Charge was the chemical problem at this site on CopC, a periplasmic copper homeostasis protein from an unclassified Brevundimonas. Its strands and loops placed arginines near acidic residues, with histidines and phenylalanines among them, so a binder had to meet both signs of charge while covering nonpolar surface. All structures and effects on binding described here came from a structure prediction model, and none was measured in a laboratory.

Target sequence: MVDFTRAAPSVISAAILVATATPAFAHATLVRSNPTKDTTVAPMQRVQLTFSAHVETRFSTVQVVSASGRTVAGESAVGSDNRTLTATLTRPLAPGAYRVEWRIVSADGHRMQGDYGFTVR

Starting minibinder, 68 residues: QNYSREQMRSLIKEIQEFLQRMHEFYEEHLANPPPGDEEAKAAEKLYRKMNETLLERLIMLQEMLEQQ

Modelled complex:
């Protein structure tokens, strides 16, 4: 518990007795993806992104976009671990180039987004 | 009523810090109410509702800031 009292007026207005833990940043970063960025994979129906921290279900999405710019039909959901965002597509992906586009909100309200490409053979 | 960009950024930071503390408190005290404890279940539900509302408003503020 250190030096919390040096904070700006916003800390005072929050009336904070809240002990400062070492900030376990709720900034979620992409730790793993399936398919992996810039790889060529067999036809598949599921794209999974694993993040370093809690991802809020209501405010987080992932979608797959074809080379023509069309969003591939599917549903996305955050898994029971609150860290894995999965897009489950209605059909296996046909051969071609694709992009994964994702947006997430961490438990403390930080927004992150990114995208990457992969190829289906 | 008409906030400056600096005031909006400061408010967003305050809300985010509050949400982080709320999340830690929730995980430690509220996330797993005992079966049959209706007061604990109601507290967990109330917290989730409040948290979702605050997140919605925070996201709206962040989007407003980006539109400027």
């Amino acid at each position: 518990m250190v030096d919390f009292t040096r904070a700006a007026p916003s800390v005072i207005s929050a009336a904070i007795l809240v002990a400062t833990a070492t900030p376990a940043f709720a900034h979620a970063t992409l730790v793993r993806s399936n398919p992996t960025k810039d790889t060529t994979v067999a036809p598949m129906q599921r794209v999974q992104l694993t993040f370093s921290a809690h991802v809020e279900t209501r405010f987080s999405t992932v979608q797959v976009v074809s080379a023509s710019g069309r969003t591939v039909a599917g549903e996305s959901a955050v898994g029971s671990d609150n860290r894995t965002l999965t897009a489950t597509l209605t059909r296996p992906l046909a051969p071609g180039a694709y992009r994964v586009e994702w947006r997430i909100v961490s438990a403390d309200g930080h927004r992150m987004q990114g995208d990457y490409g992969f190829t289906v053979r | 009523q008409n906030y400056s960009r600096e005031q909006m950024r400061s408010l967003i930071k305050e809300i985010q810090e509050f949400l982080q503390r709320m999340h830690e408190f929730y995980e430690e005290h509220l996330a797993n109410p005992p079966p049959g404890d209706e007061e604990a279940k109601a507290a967990e539900k109330l917290y989730r509702k409040m948290n979702e509302t605050l997140l919605e408003r925070l996201i709206m503020l962040q989007e407003m800031l980006e539109q400027q």

Two binder helices faced the site. The first lay against target His54, Ala107, Asp108 and His110, and the second ran from target Glu56, Arg58 and Phe59 to Arg111. Each round made replacements in the template, meaning the best binder design up to that point.

Round 1 combined p.Leu19Glu, p.Glu52Ile and p.Leu58Glu. Binder Leu19 had rested on target Asp108 and Leu58 on target Gly109, while Glu52 had formed a salt bridge with target Arg58. Predicted binding was reduced, and the model could not place the variant reliably. New carboxylates near target Asp108 may have been repelled, and isoleucine could not have kept the salt bridge.

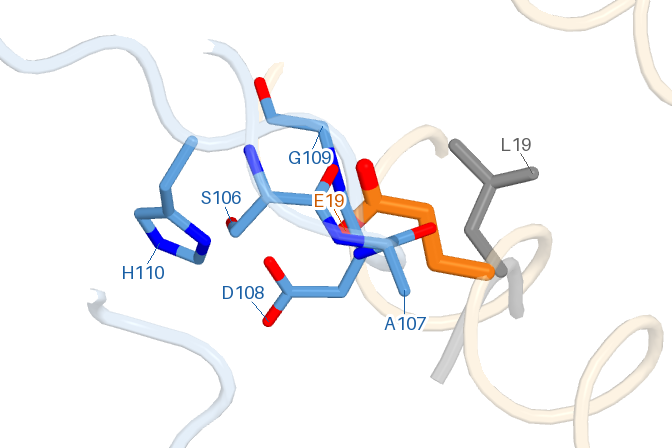
p.Leu19Glu overlaid on the template pose, with the old side chain gray, the new one orange and target Ser106 to His110 blue. These views use one predicted model apiece and draw its polar contacts as dashes; the text counts only contacts that most of the models share.

Round 2 brought p.Ser10Thr, p.Gln20Leu, p.Gln62Asn and p.Glu66Gln. Ser10 had no lasting contact, and Gln20 had touched target Asp108. Gln62 had hydrogen-bonded to the target Gly109 backbone and leaned on target Arg111, the salt-bridge partner of Glu66. The set was computed to be unfavorable, with no dependable pose. Shortening one side chain and neutralizing another plausibly loosened the hold on that arginine.

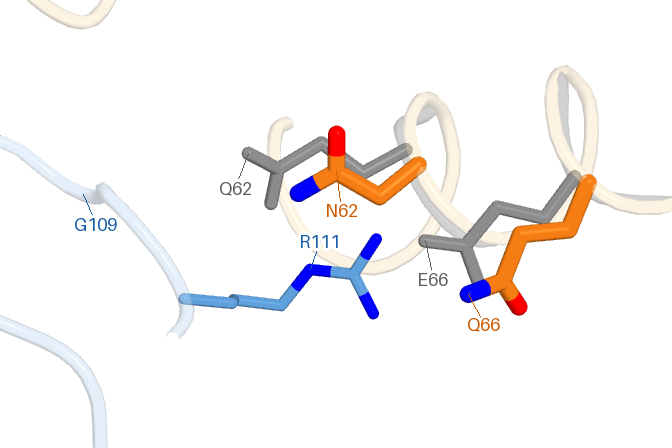
p.Gln62Asn and p.Glu66Gln overlaid near target Gly109 and Arg111.

In round 3 the replacements were p.His23Thr, p.Gln62Glu and p.Glu63Gly. His23 had sat against target His54 and Ala107, Gln62 had bonded to the target Gly109 backbone, and Glu63 had grazed target Arg111. This was a poorer predicted binder, of uncertain placement. Threonine may have been too short to fill the histidine's space, and glycine tends to destabilize a helix.

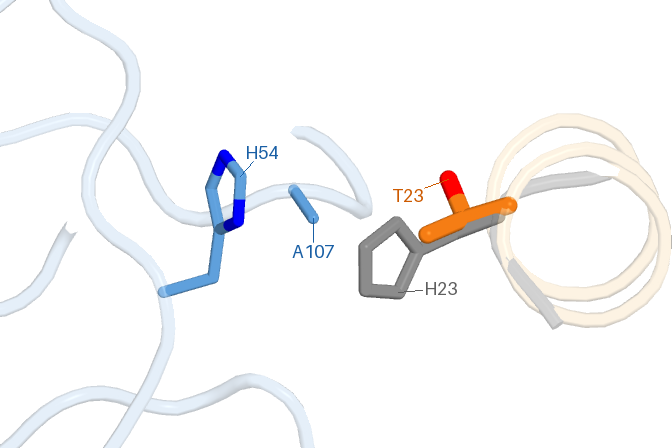
p.His23Thr superimposed beside target His54 and Ala107.

Round 4 introduced p.Gln16Phe, p.Arg21Lys, p.Leu55Phe and p.Gln62Arg. Gln16 had contacted target His110, Arg21 had brushed target Val18, Leu55 had covered target Glu56 and Phe59, and Gln62 had met target Gly109 and Arg111. The combination was predicted to be damaging, so the starting design remained the template. No clear pose emerged, but an arginine facing target Arg111 was a likely liability, as was the added aromatic bulk.

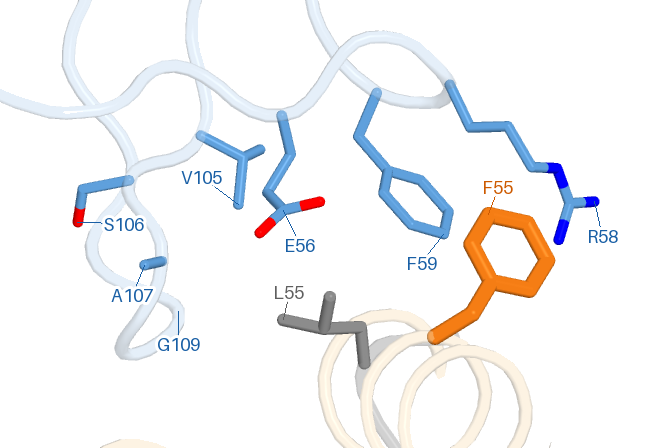
p.Leu55Phe overlaid among target residues including Glu56, Arg58, Phe59 and Val105.

Round 5 made p.His23Phe, p.Glu63Asp and p.Glu66Asp. His23 had lain against target His54 and Ala107, and of the glutamates only Glu66 had paired with target Arg111. Predicted binding was improved, and the variant became the template. Phe23 kept the histidine's contacts and added target Phe25, which binder Glu24 now also touched. Asp63 and Asp66 both formed salt bridges with target Arg111. A nonpolar ring probably suited the aromatic patch, and shorter acids may have met the arginine better, although their contributions could not be separated.

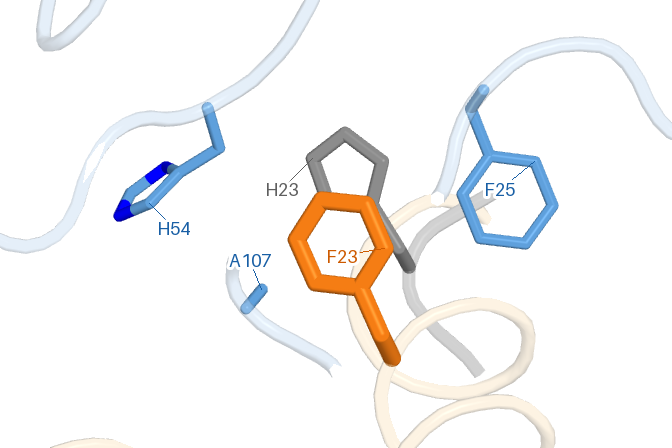
p.His23Phe with target Phe25, His54 and Ala107.

Aromatic residues entered in round 6 through p.Leu19Tyr, p.Glu52Trp and p.Glu56Trp. Leu19 had touched target Asp108. Binder Glu56 had paired with target Arg58 and lain on target Phe59, both of which Glu52 only skimmed in this template. The result was a far poorer predicted binder without a settled pose. The rings may have crowded the interface while removing the acids nearest target Arg58.

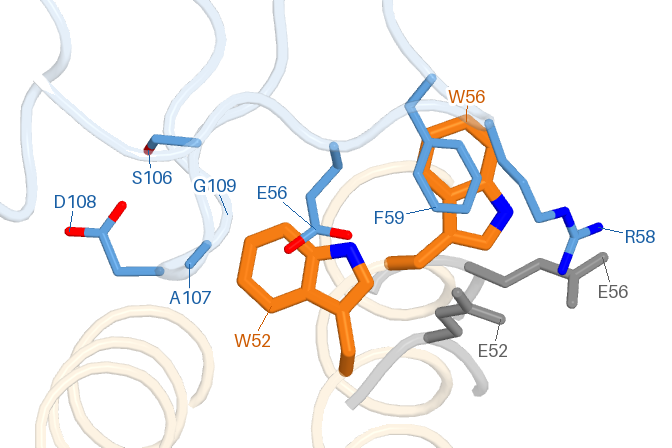
p.Glu52Trp and p.Glu56Trp overlaid near target Glu56, Arg58 and Phe59.

Round 7 joined p.Gln20Tyr, p.Glu52Gln, p.Glu56Arg and p.Asp63Asn. Gln20 had rested on target Phe25 and Ala26, and Glu52 had made only marginal contact. Binder Glu56 and Asp63 had bridged to target Arg58 and Arg111, respectively. These replacements were computed to be strongly unfavorable, and the binding geometry was unresolved. Removing acids opposite both arginines, and reversing one charge, offered a likely explanation.

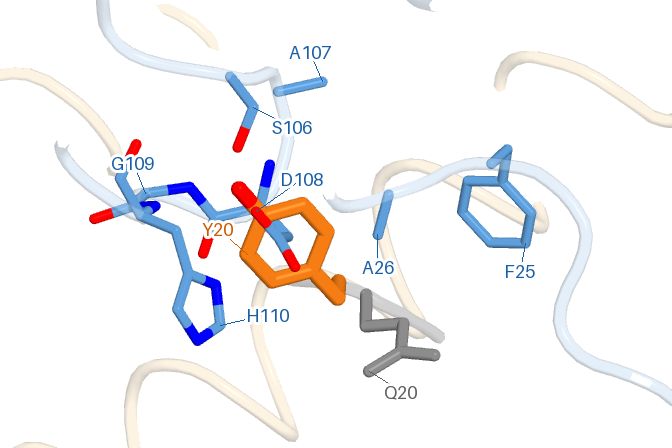
p.Gln20Tyr superimposed near target Phe25, Ala26 and Ser106 to His110.

Round 8 tested p.Leu19Trp, p.Gln20Lys, p.Arg48Ala and p.Asp66Leu. Leu19 had met target Asp108, Gln20 had met target Phe25 and Ala26, and Asp66 had paired with target Arg111, whereas Arg48 had no regular partner. Predicted binding was greatly reduced. Without a trustworthy pose, the lost salt bridge and the size of tryptophan were only candidate causes.

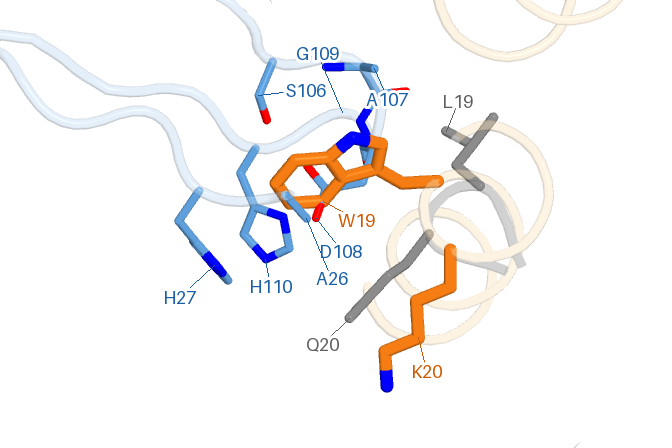
p.Gln20Lys and p.Leu19Trp overlaid near target Ala26, His27 and Ser106 to His110.

Round 9 consisted of p.Gln16Asp, p.Arg48Asn and p.Leu55Met. In this template Gln16 had hydrogen-bonded to the target Gly109 backbone and touched target His110. Leu55 had covered target Glu56 and Phe59, and Arg48 had no steady contact. The set was predicted to be severely damaging, and no reliable complex formed in the model. Aspartate may have fallen short of the backbone while bringing negative charge toward target Asp108.

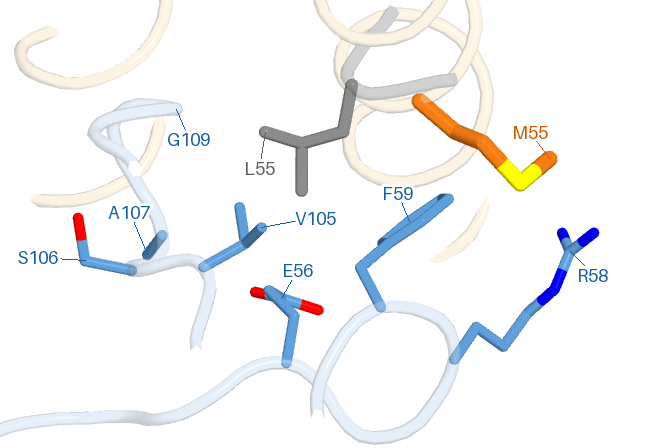
p.Leu55Met overlaid among target residues including Glu56, Arg58, Phe59 and Val105.

Round 10 applied p.Gln16Arg, p.Phe23Gln, p.Glu24Asp and p.Glu52Asn. Gln16 had held the target Gly109 backbone, Phe23 and Glu24 had shared target Phe25, and Glu52 had lightly touched target Arg58 and Phe59. A much poorer predicted binder resulted, and its contacts could not be assigned. Loss of the ring at position 23 or of the glutamine's hydrogen bond could have been responsible.

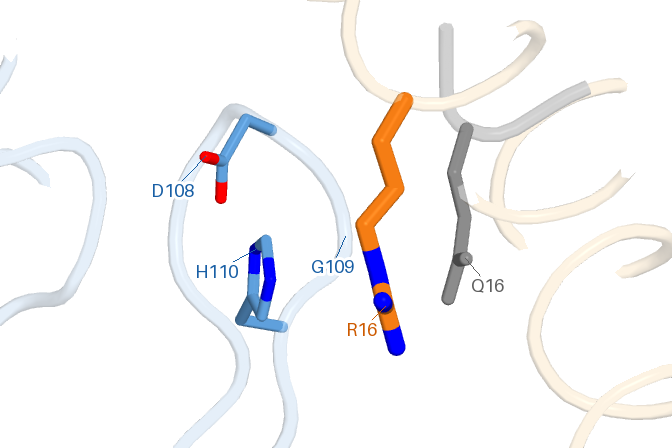
p.Gln16Arg with target Asp108, Gly109 and His110.

Round 11 paired p.Phe23Glu with p.Asp63Tyr. Phe23 had nestled against target Phe25, His54 and Ala107, and Asp63 had bridged to target Arg111. The pair was computed to be highly unfavorable, leaving the pose in doubt. A carboxylate was probably a poor match for the aromatic patch, and tyrosine offered the arginine no countercharge.

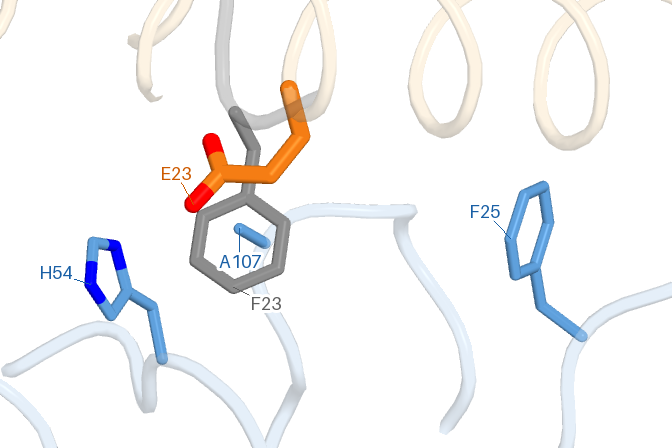
p.Phe23Glu with target Phe25, His54 and Ala107.

In round 12, p.Gln16Arg came with p.Glu52Leu and p.Asp63Leu. Gln16 had engaged target Gly109 and His110, Glu52 had been just within reach of target Arg58, and Asp63 had paired with target Arg111. Predicted binding was sharply reduced, with no convincing placement. Exchanging acids for leucines while adding an arginine may have made the binder too positive for this surface.

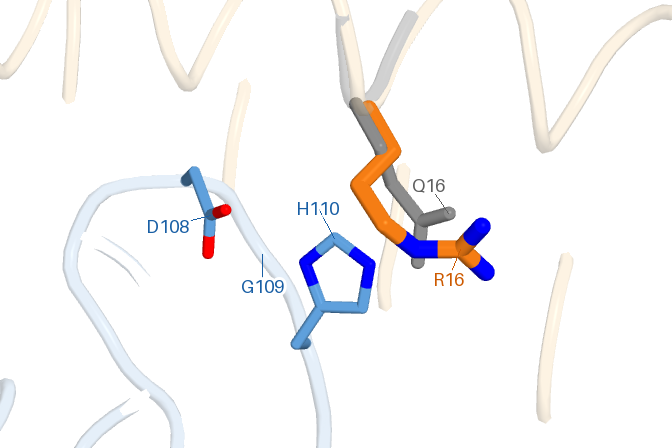
p.Gln16Arg superimposed near target Asp108, Gly109 and His110.

Round 13 altered the same positions with p.Gln16Met, p.Glu52Gln and p.Asp63Asn. The old residues had supplied the bond to target Gly109, a glancing contact with target Arg58 and the bridge to target Arg111. The variant was predicted to be a far poorer binder and could not be positioned with confidence. Since the side chains changed little in size, lost charge and hydrogen bonding seemed likelier causes than crowding.

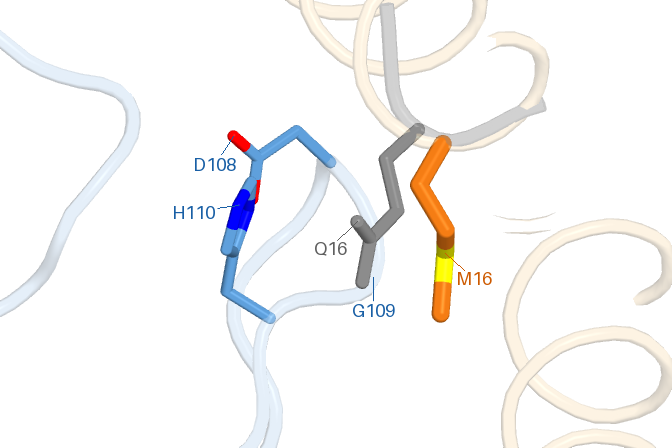
p.Gln16Met overlaid near target Asp108, Gly109 and His110.

Round 14 brought together p.Gln16His, p.Asn51Ile and p.Glu56Ser. Gln16 had hydrogen-bonded to the target Gly109 backbone and Asn51 to target Glu56, while the binder's own Glu56 had engaged target Arg58 and Phe59. This was predicted to be very damaging, and the round 5 design stayed the template. The pose was uncertain, but each replacement may have removed a polar interaction.

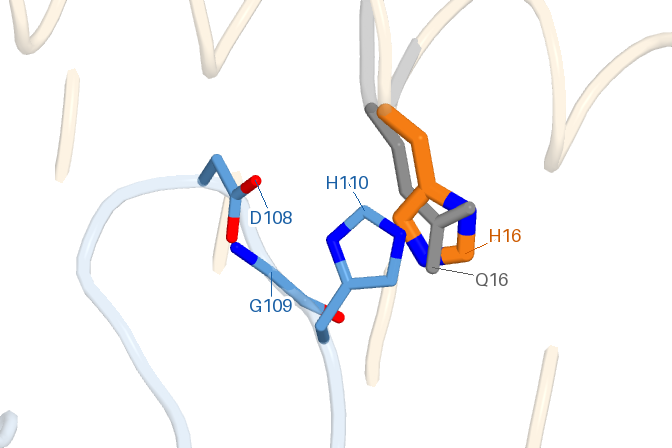
p.Gln16His overlaid near target Asp108, Gly109 and His110.

Round 15 made a single replacement, p.Asn51Lys, at the second-helix residue that had hydrogen-bonded to target Glu56. It was predicted to be advantageous and was carried forward. Lys51 lay along that glutamate and formed a salt bridge with it. The binder also shifted: Gln62 traded its hydrogen bond to the target Gly109 backbone for one to target Arg111, and Glu24 left target Phe25. The gain belonged to this replacement alone, probably because a long, positive side chain complemented the acid better than a short, neutral amide.

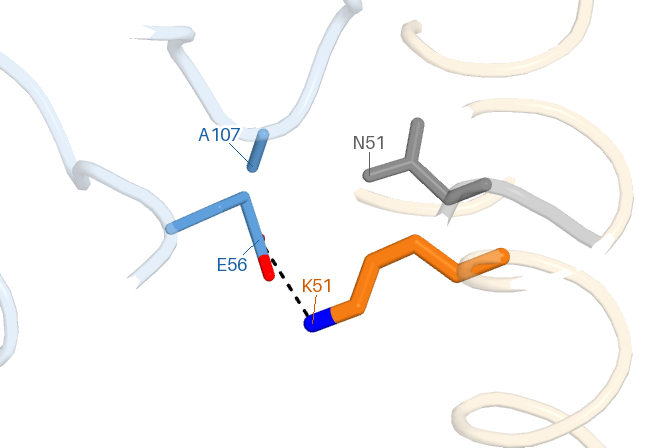
p.Asn51Lys with target Glu56 and Ala107.

Round 16 combined p.Ile59Val and p.Gln62Leu. Binder Ile59 had rested on target Phe59, and Gln62 had both touched and hydrogen-bonded to target Arg111. The variant was a better predicted binder and took over as the template. In a shifted pose, Val59 kept the phenylalanine contact, Leu62 lay against the arginine, and binder Glu56 gained packing with target Arg58. Leucine may have suited the arginine's hydrocarbon stem, and the smaller valine may have let the helix settle, but neither was tested alone.

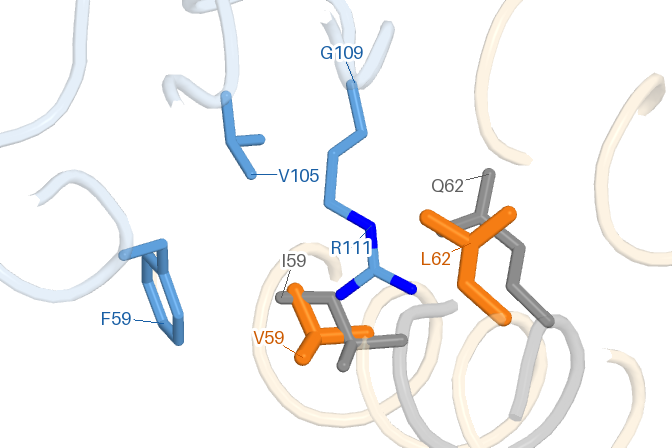
p.Ile59Val and p.Gln62Leu with target Phe59, Val105, Gly109 and Arg111.

Round 17 introduced p.Leu62Gln, p.Asp63Glu and p.Asp66Trp. The old residues had all engaged target Arg111, the leucine by packing and the aspartates by salt bridges. Predicted binding was greatly reduced, and the template was kept. The binder moved, and Gln62 regained its bond to the target Gly109 backbone while still touching the arginine. Glu63, however, scarcely reached target Arg111, and Trp66 found no stable partner. The recovered hydrogen bond apparently could not make up for the lost salt bridges.

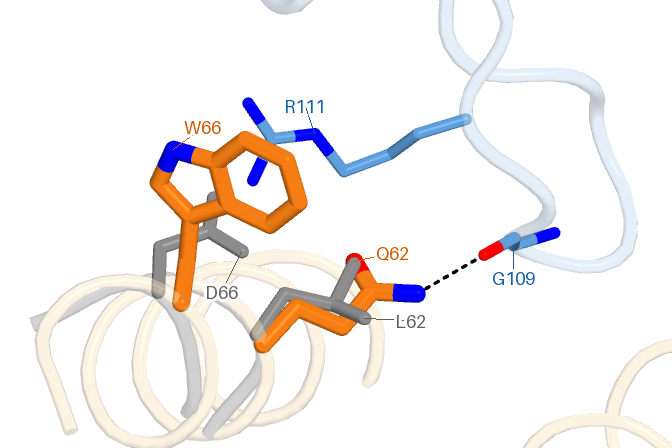
p.Leu62Gln and p.Asp66Trp near target Gly109 and Arg111, with the old binder laid onto the new pose.

Round 18 made p.Gln20Gly, p.Glu27Met, p.Glu39Val and p.Glu44Arg. Gln20 had lain on target Phe25 and Glu27 had grazed target His54, while Glu39 and Glu44 had no persistent contacts. The set was computed to be favorable and was retained. Met27 packed against target His54, Gly20 only brushed target Asp108, and Val39 and Arg44 still lacked steady partners. Methionine may have extended the nonpolar surface beside Phe23, though the contacts did not explain what the other replacements contributed.

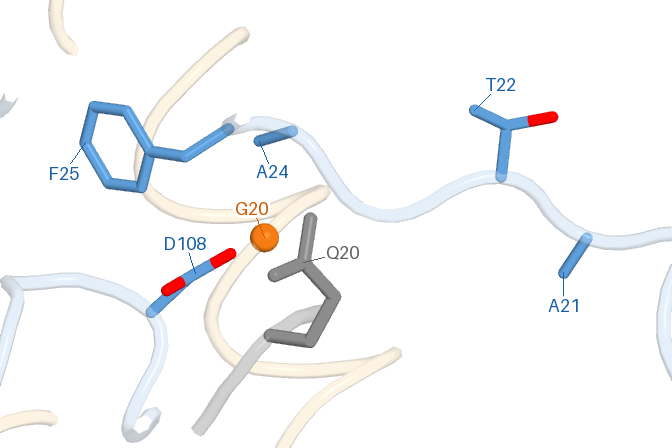
p.Gln20Gly with target Ala21, Thr22, Ala24, Phe25 and Asp108.

The round 18 design was the best overall, a far better predicted binder than the start, with a confidently modelled interface. It carried p.Gln20Gly, p.His23Phe, p.Glu27Met, p.Glu39Val, p.Glu44Arg, p.Asn51Lys, p.Ile59Val, p.Gln62Leu, p.Glu63Asp and p.Glu66Asp.

Final sequence: QNYSREQMRSLIKEIQEFLGRMFEFYMEHLANPPPGDEVAKAARKLYRKMKETLLERLVMLLDMLDQQ

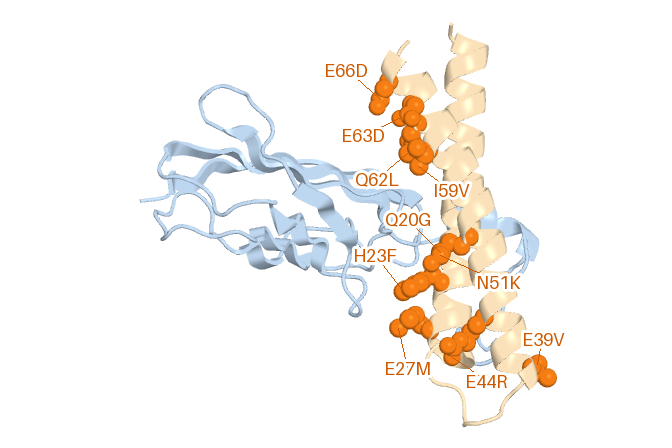
The final complex, with the target pale blue, the binder pale orange and side chains that differ from the start as orange spheres.

The predictions favored a second helix that answered each target charge locally. In the final design Asp63 and Asp66 bridged to target Arg111, with Asp66 also reaching target Arg103. Binder Glu52 and Glu56 paired with target Arg58, and Lys51, the only replacement tested alone, paired with target Glu56. Between these charges the preferred designs had aliphatic side chains: Leu55 and Val59 on target Phe59, Leu58 on target Gly109 and Leu62 along target Arg111.

On the first helix, the predictions favored phenylalanine at position 23 against target Phe25, His54 and Ala107, with Met27 beside it. They also favored keeping Leu19 on target Asp108 and Gln16 at the target Gly109 backbone. They disfavored sets that removed the acids at binder positions 56, 63 or 66, put small or flexible polar residues at 23, replaced Gln16, or added large rings at 19, 52, 55 or 56. Because those replacements came in combinations, the warnings applied more firmly to the patterns than to any single residue.